The binder, a nanobody, covers a stretch of β-strand, the neighbouring face of a helix and nearby acidic loop residues on an N-acetyltransferase from Mycobacteriales. All structures and binding effects here are computed, and it would take experiments to confirm them.

Target sequence: MSTGDTGDTRRPEATGRDEDLTVIHDTDRGSFVLEVDGEVAGHADYVQLGDIRDFNHTVIDPSYRGRGLSAPLIATALDATRAEGYGVVPSCSAVEGFMAKNPSYTDLVR

Starting binder: QLQLVESGGGLVQAGGSLRLSCTASGRPDAMGWFRQGPGKEREFVARIITSDGRTHYADSVKGRFTISRDNAKNTLYLQMNSLKSEDTAVYYCAAYLRVGNRGVLMISSWGKGTRVTVSS

Computed backbone of the complex, before any changes:
């Protein structure tokens, strides 16, 4: 069951969008926040449980949907989590779906 | 990890100006300022992209604050004009590196912060 009903997992359109994508890791809140040209566009939230991050909520702001932005957000979140040595529980459907399409991340699953 | 050292904080009266500096030990892909006011969460202030000098500002500071960078010295500046009591905060320098296939900017280092107090 999806816990992030505002996520956007569609493939990006074939485009050379010349936007700066930024992800900010808010460790106090347990959130990876996506910005497009400095404006907040979404976030992927987790609960830290020891050496595991339970990603339970992913949101793309409605005005930014349809651009394939959940993929770079989730990829960045999972890459950072791997770099910190943590495992993943993909509780939200956006993260689970992303991992199904990107099996190189499935080694993170606990 | 890049080392970031902020300076230039202090006490200033409302309507006044202050310039913050941040020296980096390397050349990040972007640098920026965040701030955390009393009882508030850390919030974005401004960012500058190293490769082309593009800038982004939070709405609350547009027209009052200017971010700039001296590439030769790896030093980031924040010129803060028309200061308001709401600008009182600890200001943090941040360095970004581009990661992944999409070149997403992600903060790789934070400074320890410099305190700015705006008195009314």
């Amino acid at each position: 069951m999806s816990t992030g009903d505002t996520g956007d997992t569609r493939r990006p359109e074939a485009t050379g969008r010349d936007e700066d994508l930024t992800v900010i890791h808010d460790t106090d809140r347990g959130s990876f926040v996506l910005e497009v040209d400095g404006e907040v566009a979404g976030h992927a939230d987790y609960v830290q449980l020891g050496d595991i991050r339970d990603f339970n909520h992913t949101v793309i702001d409605p005005s930014y949907r349809g651009r394939g932005l959940s993929a770079p957000l989730i990829a960045t979140a999972l890459d950072a989590t791997r770099a910190e040595g943590y495992g993943v529980v993909p509780s939200c459907s956006a993260v689970e779906g992303f991992m199904a399409k990107n099996p190189s991340y499935t080694d993170l699953v606990r | 990890q890049l080392q970031l050292v902020e300076s230039g904080g202090g006490l200033v009266q409302a309507g006044g100006s202050l310039r913050l500096s941040c020296t980096a030990s390397g050349r990040p892909d972007a640098m920026g300022w965040f701030r955390q006011g009393p009882g508030k969460e850390r919030e974005f202030v401004a960012r500058i992209i190293t490769s082309d000098g593009r800038t982004h500002y939070a709405d609350s500071v547009k027209g009052r604050f200017t971010i700039s960078r001296d590439n030769a010295k790896n030093t980031l500046y924040l010129q803060m004009n028309s200061l308001k009591s709401e600008d009182t905060a600890v200001y943090y320098c941040a360095a970004y590196l581009r990661v992944g296939n999409r070149g997403v900017l992600m903060i790789s280092s934070w400074g320890k912060g410099t305190r700015v107090t705006v008195s009314s």

Residues are numbered sequentially along each chain, not by an antibody scheme. At the start, binder L105 forms backbone hydrogen bonds with target strand residues L21 and V23, while binder F34, R47, Y96, V104 and I107 rest against the same strand. Binder R102 and M106 reach the helix, and binder R54 and H56 meet target D20 and D37, respectively. Each mutant is made from, and compared with, the baseline, meaning the best design so far.

## Mutant 1: R54→G

Modelling R54→G suggests much poorer binding to the target. Binder R54 forms a salt bridge with target D20, and with glycine there the complex cannot be placed reliably. Losing the side chain and loosening the backbone may both contribute. The starting design remains the baseline.

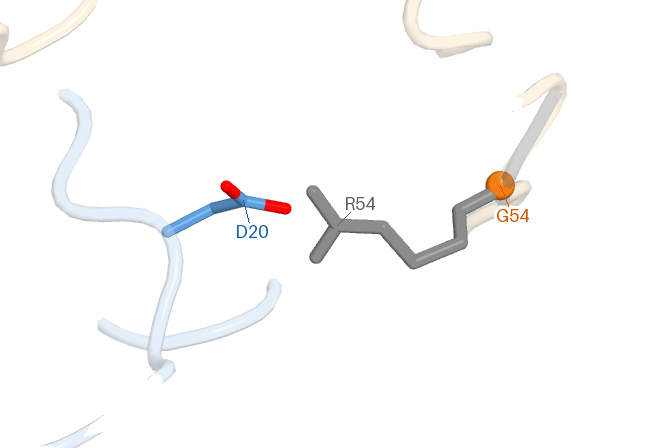
R54→G beside target D20, with the old side chain in gray, the new residue in orange and the target in blue. These views use one predicted model apiece and draw its polar contacts as dashes; only those that persist from model to model count as bonds in the text.

## Mutant 2: R102→Y

The short version for R102→Y: much better predicted binding. Arginine touches target P72, whereas tyrosine lies across A71, P72 and A75. These small, nonpolar helix residues plausibly suit a flat ring better than a flexible, charged chain. Elsewhere, binder M106 gains target V23, although binder R47 loses its salt bridge to target E35 and some packing also drops away. This mutant becomes the baseline.

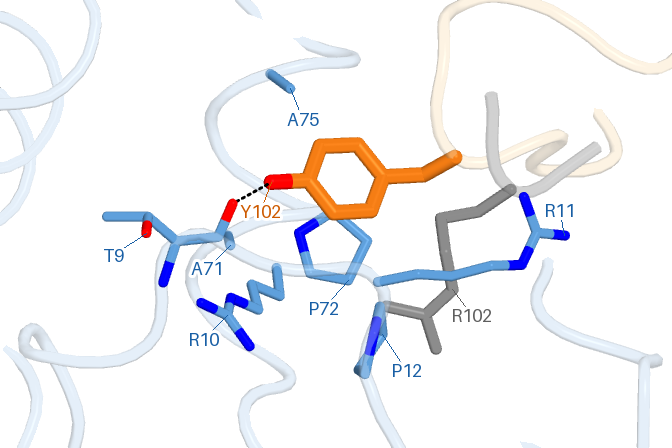
R102→Y with target P12, A71, P72 and A75.

## Mutant 3: V104→Y

The binder takes the swap V104→Y, and the predicted outcome is a steep decline. Valine sits against target L21, T22 and V23, while tyrosine keeps L21 and reaches P72. The binder shifts, its L105 loses a backbone hydrogen bond to target L21, and its H56 leaves target D37. The ring seems too bulky to fit beside the paired strands.

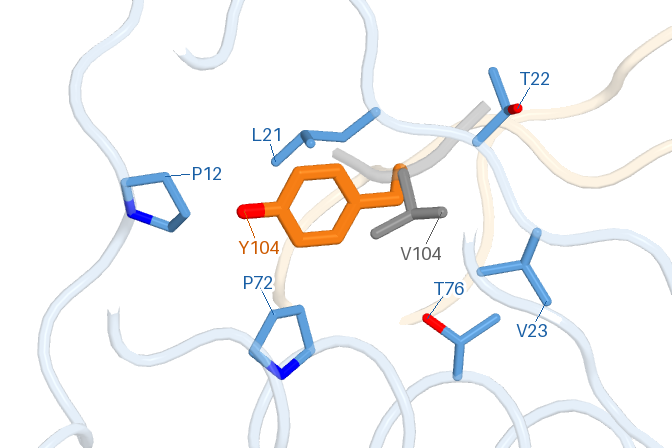
V104→Y with target L21, T22, V23 and P72.

## Mutant 4: Y102→E

Y102→E comes out as probably looser than the baseline in the prediction. Glutamate retains target P72 but gives up A71 and A75, consistent with a carboxylate covering this nonpolar patch poorly. Binder V99 and M106 pick up helix contacts, apparently too little to compensate, and tyrosine stays.

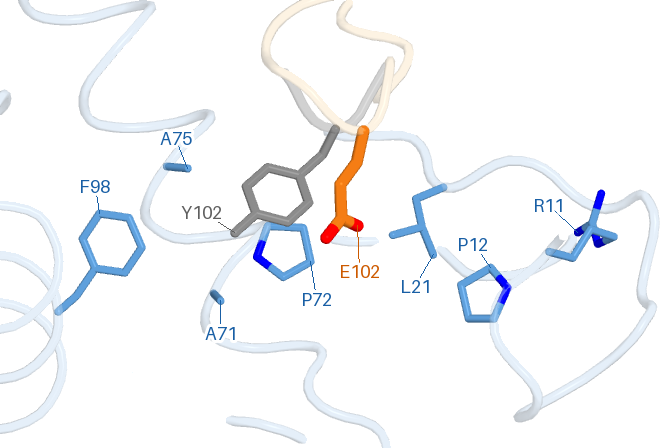
Y102→E with target A71, P72 and A75.

## Mutant 5: Y102→P

Modelling Y102→P suggests far poorer binding, and no dependable arrangement of the complex emerges. Proline lacks the reach that lets tyrosine span target A71, P72 and A75, and its constrained backbone may also distort the binder loop.

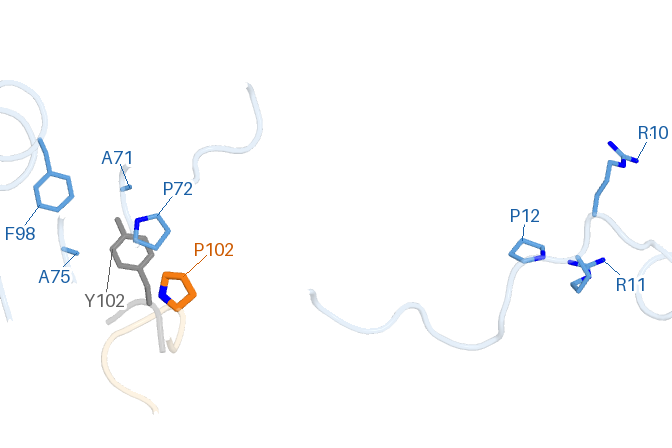
Y102→P near target A71, P72 and A75.

## Mutant 6: R47→H, N101→P, S108→D

The short version for R47→H, N101→P and S108→D together: better predicted binding. Binder R47 only grazes target D20, T22, D37 and G38, and histidine just brushes T22. Binder positions 101 and 108 make no lasting target contact before or after. Binder H56 gains a hydrogen bond to target D20, which may help, but no single swap can be credited. All three enter the baseline.

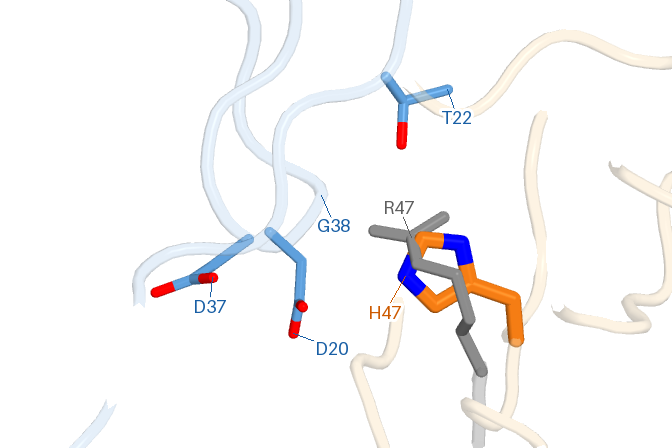
R47→H with target D20, T22, D37 and G38.

## Mutant 7: V99→A

One change is made to the binder, V99→A, and the computed outcome is a decline. Valine lightly touches target T76, while alanine has no stable contact. So small a difference hardly explains the result, although valine might help support the binder loop.

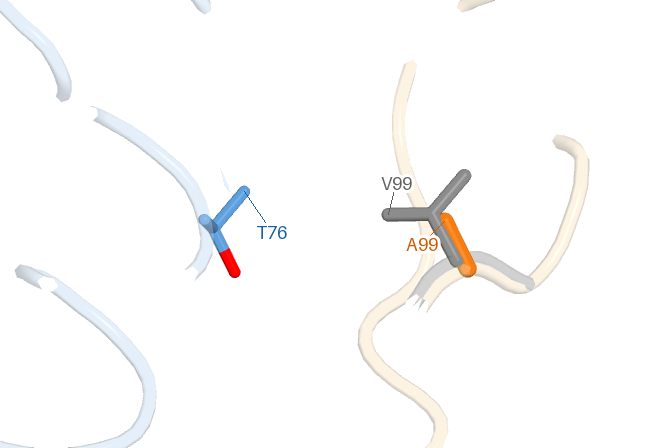
V99→A beside target T76.

## Mutant 8: R54→K, H56→Y, M106→Q

R54→K, H56→Y and M106→Q are together predicted to bind far more loosely than the baseline. Beforehand, binder R54 and H56 engage target D20, and binder M106 rests on target V23 and T76. The mutant has no trustworthy placement to compare. A polar amide may be ill suited to methionine's site, but the three effects cannot be separated.

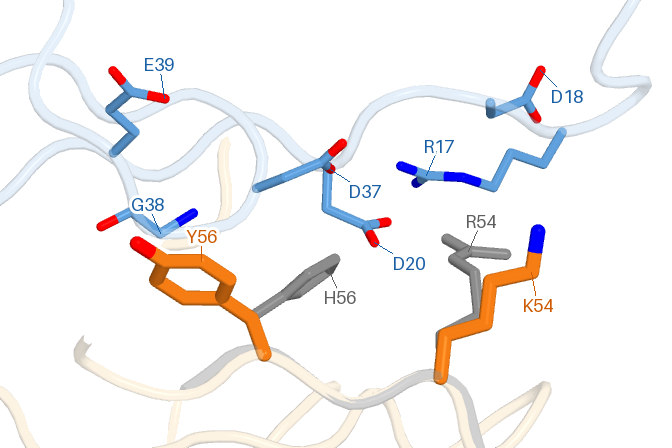
H56→Y and R54→K with target R17, D20 and D37.

## Mutant 9: I49→Y, Y102→M, M106→A

Modelling I49→Y, Y102→M and M106→A suggests much poorer binding. The swaps add bulk where binder I49 meets target D20, remove the ring from the target helix and shorten the side chain lying on target V23 and T76. Any of these could matter, and the binder's position is too uncertain to show new contacts.

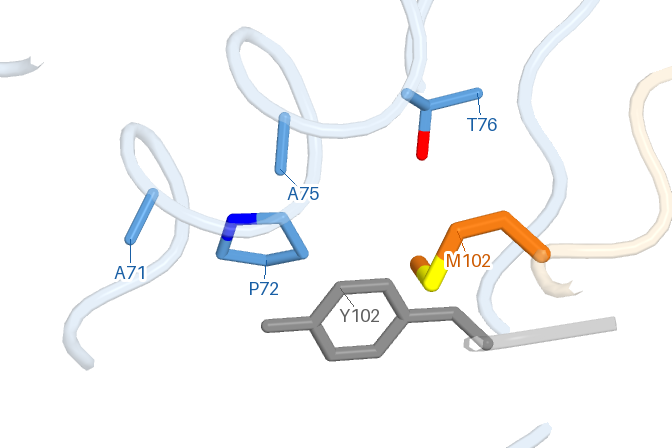
Y102→M with target A71, P72, A75 and T76.

## Mutant 10: H56→Y

The short version for H56→Y alone: much worse predicted binding. Like histidine, tyrosine hydrogen-bonds to target D20 and lies against D37, and it adds packing on D20. Binder F34 loses target I24, so the larger ring may disturb the fit elsewhere, but the local contacts do not explain such a large drop.

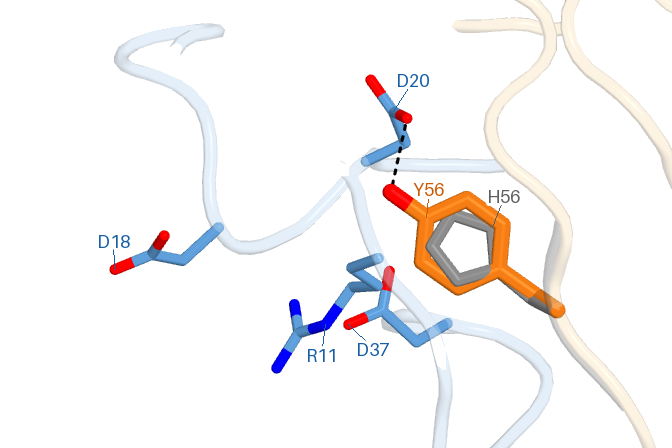
H56→Y with target D18, D20 and D37.

## Mutant 11: H56→N

The binder takes H56→N, and the expected outcome for binding is essentially no change. Asparagine stays against target D37 but loses the hydrogen bond to D20, while binder I107 gains target I24. A compact polar residue seems adequate here. The baseline keeps histidine.

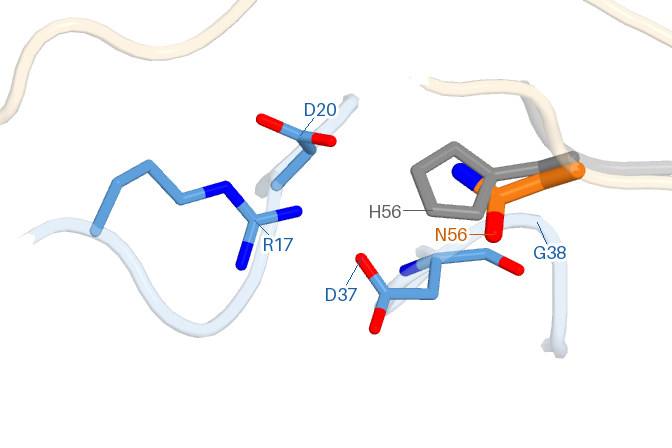
H56→N with target D20, D37 and G38.

## Mutant 12: I49→Y, H56→Y, Y102→P

I49→Y, H56→Y and Y102→P are computed to be far looser than the baseline. The original residues touch target D20, D37 and the helix, and the mutant settles into no convincing complex. H56→Y and Y102→P each fare badly alone, so this says little about I49→Y.

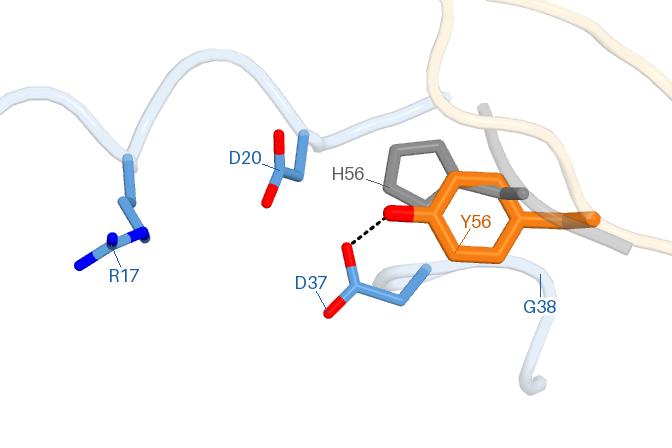
H56→Y with target R17, D20, D37 and G38.

## Mutant 13: M106→L

Modelling M106→L suggests better binding to the target. Leucine touches target V23 and T76, as methionine does, so the visible gains lie with its neighbours. Binder I107 adds a backbone hydrogen bond to target V23 and packs against I24, and binder V104 reaches target P72. The shorter, branched side chain may let the strands pair more closely. The swap is carried forward.

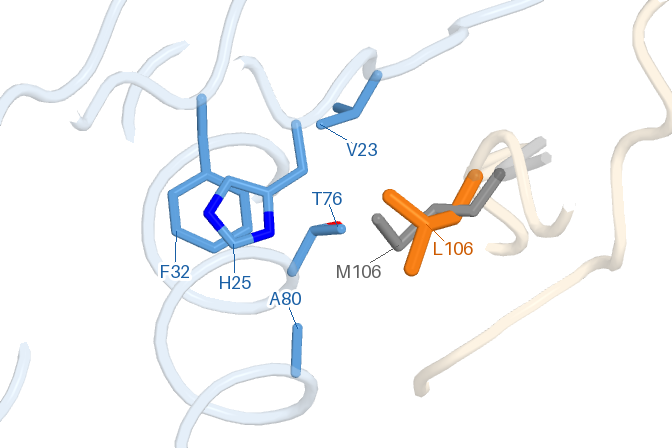
M106→L with target V23, F32, T76 and A80.

## Mutant 14: R54→Y

The short version for R54→Y: likely no change in predicted binding. The salt bridge to target D20 goes, but tyrosine leans on target R17, which also forms a new salt bridge with binder D52. One set of contacts appears to replace the other, so a positive charge is not essential here. The baseline retains arginine.

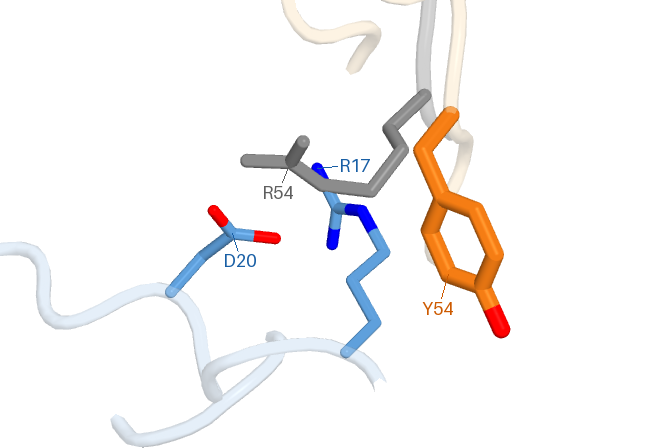
R54→Y with target R17 and D20.

## Mutant 15: H47→T

A single swap is made, H47→T, and the modelled outcome is a large decline. Histidine only skims target T22 and G38, and threonine has no persistent contact. These faint contacts do not account for the size of the loss, which might instead reflect packing within the nanobody.

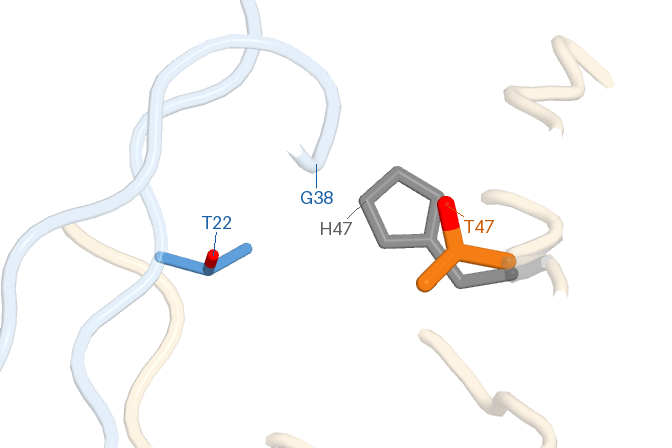
H47→T with target T22 and G38.

## Mutant 16: R54→N, H56→N, G100→A

R54→N, H56→N and G100→A come out as much looser than the baseline in the prediction. Binder N54 loses the salt bridge to target D20 and finds no other partner. Binder N56 still meets target D20 and D37, though less extensively, and binder position 100 grazes target D79 either way. The uncompensated loss at position 54 is a plausible cause, but it is not isolated.

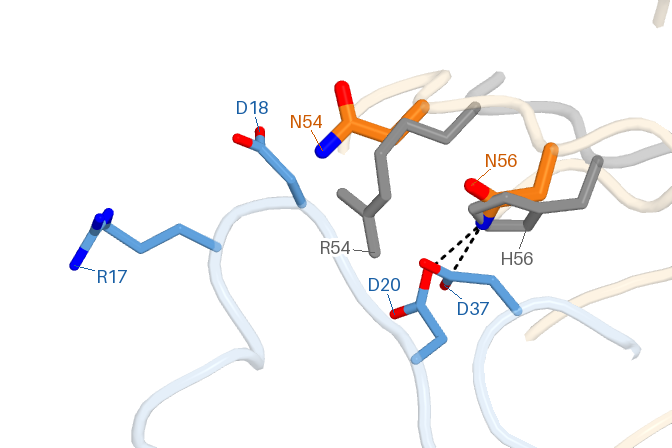
H56→N and R54→N with target R17, D20 and D37.

## Mutant 17: Y96→Q, V99→K, Y102→S

Modelling Y96→Q, V99→K and Y102→S suggests far poorer binding, with no reliable geometry for the complex. The swaps remove the rings lying on target T22 and on the helix, and put a charge near target T76. Lost nonpolar packing is a reasonable explanation, though each swap's share is unknown. The baseline stands.

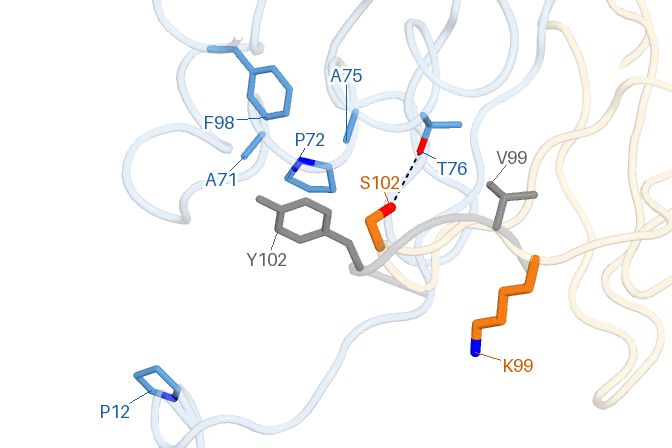
Y102→S and V99→K with target A71, P72, A75 and T76.

## What the target wants

The best design carries R47→H, N101→P, R102→Y, M106→L and S108→D, and is predicted to bind far better than the start.

Its sequence: QLQLVESGGGLVQAGGSLRLSCTASGRPDAMGWFRQGPGKEREFVAHIITSDGRTHYADSVKGRFTISRDNAKNTLYLQMNSLKSEDTAVYYCAAYLRVGPYGVLLIDSWGKGTRVTVSS

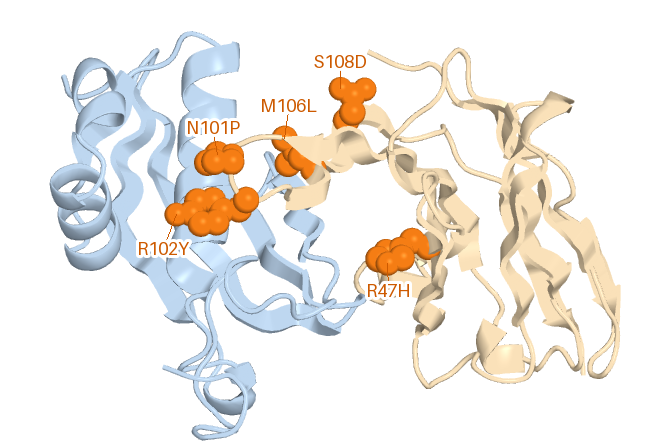
The whole final complex, with the target in pale blue, the binder in pale orange and side chains that differ from the start as orange spheres.

The predictions favor a binder that pairs with the target strand, through the backbones of binder L105 and I107, and sets well-fitted hydrophobic side chains around that pairing. Of the residues tried, that means tyrosine at 102 across target A71, P72 and A75, compact valine at 104, and leucine at 106 between target V23 and T76. Binder Y96 and F34 add packing on target T22 and I24.

Near target D20 and D37, they favor a modestly sized polar residue at binder 56, histidine or asparagine. Binder 54 does best with a side chain that reaches a partner, either arginine to target D20 or tyrosine to target R17. Binder H47 and V99 are worth keeping despite their faint contacts.

The predictions disfavor tyrosine at binder 56 or 104, proline or a charged residue at 102, glycine at 54, threonine at 47 and alanine at 99.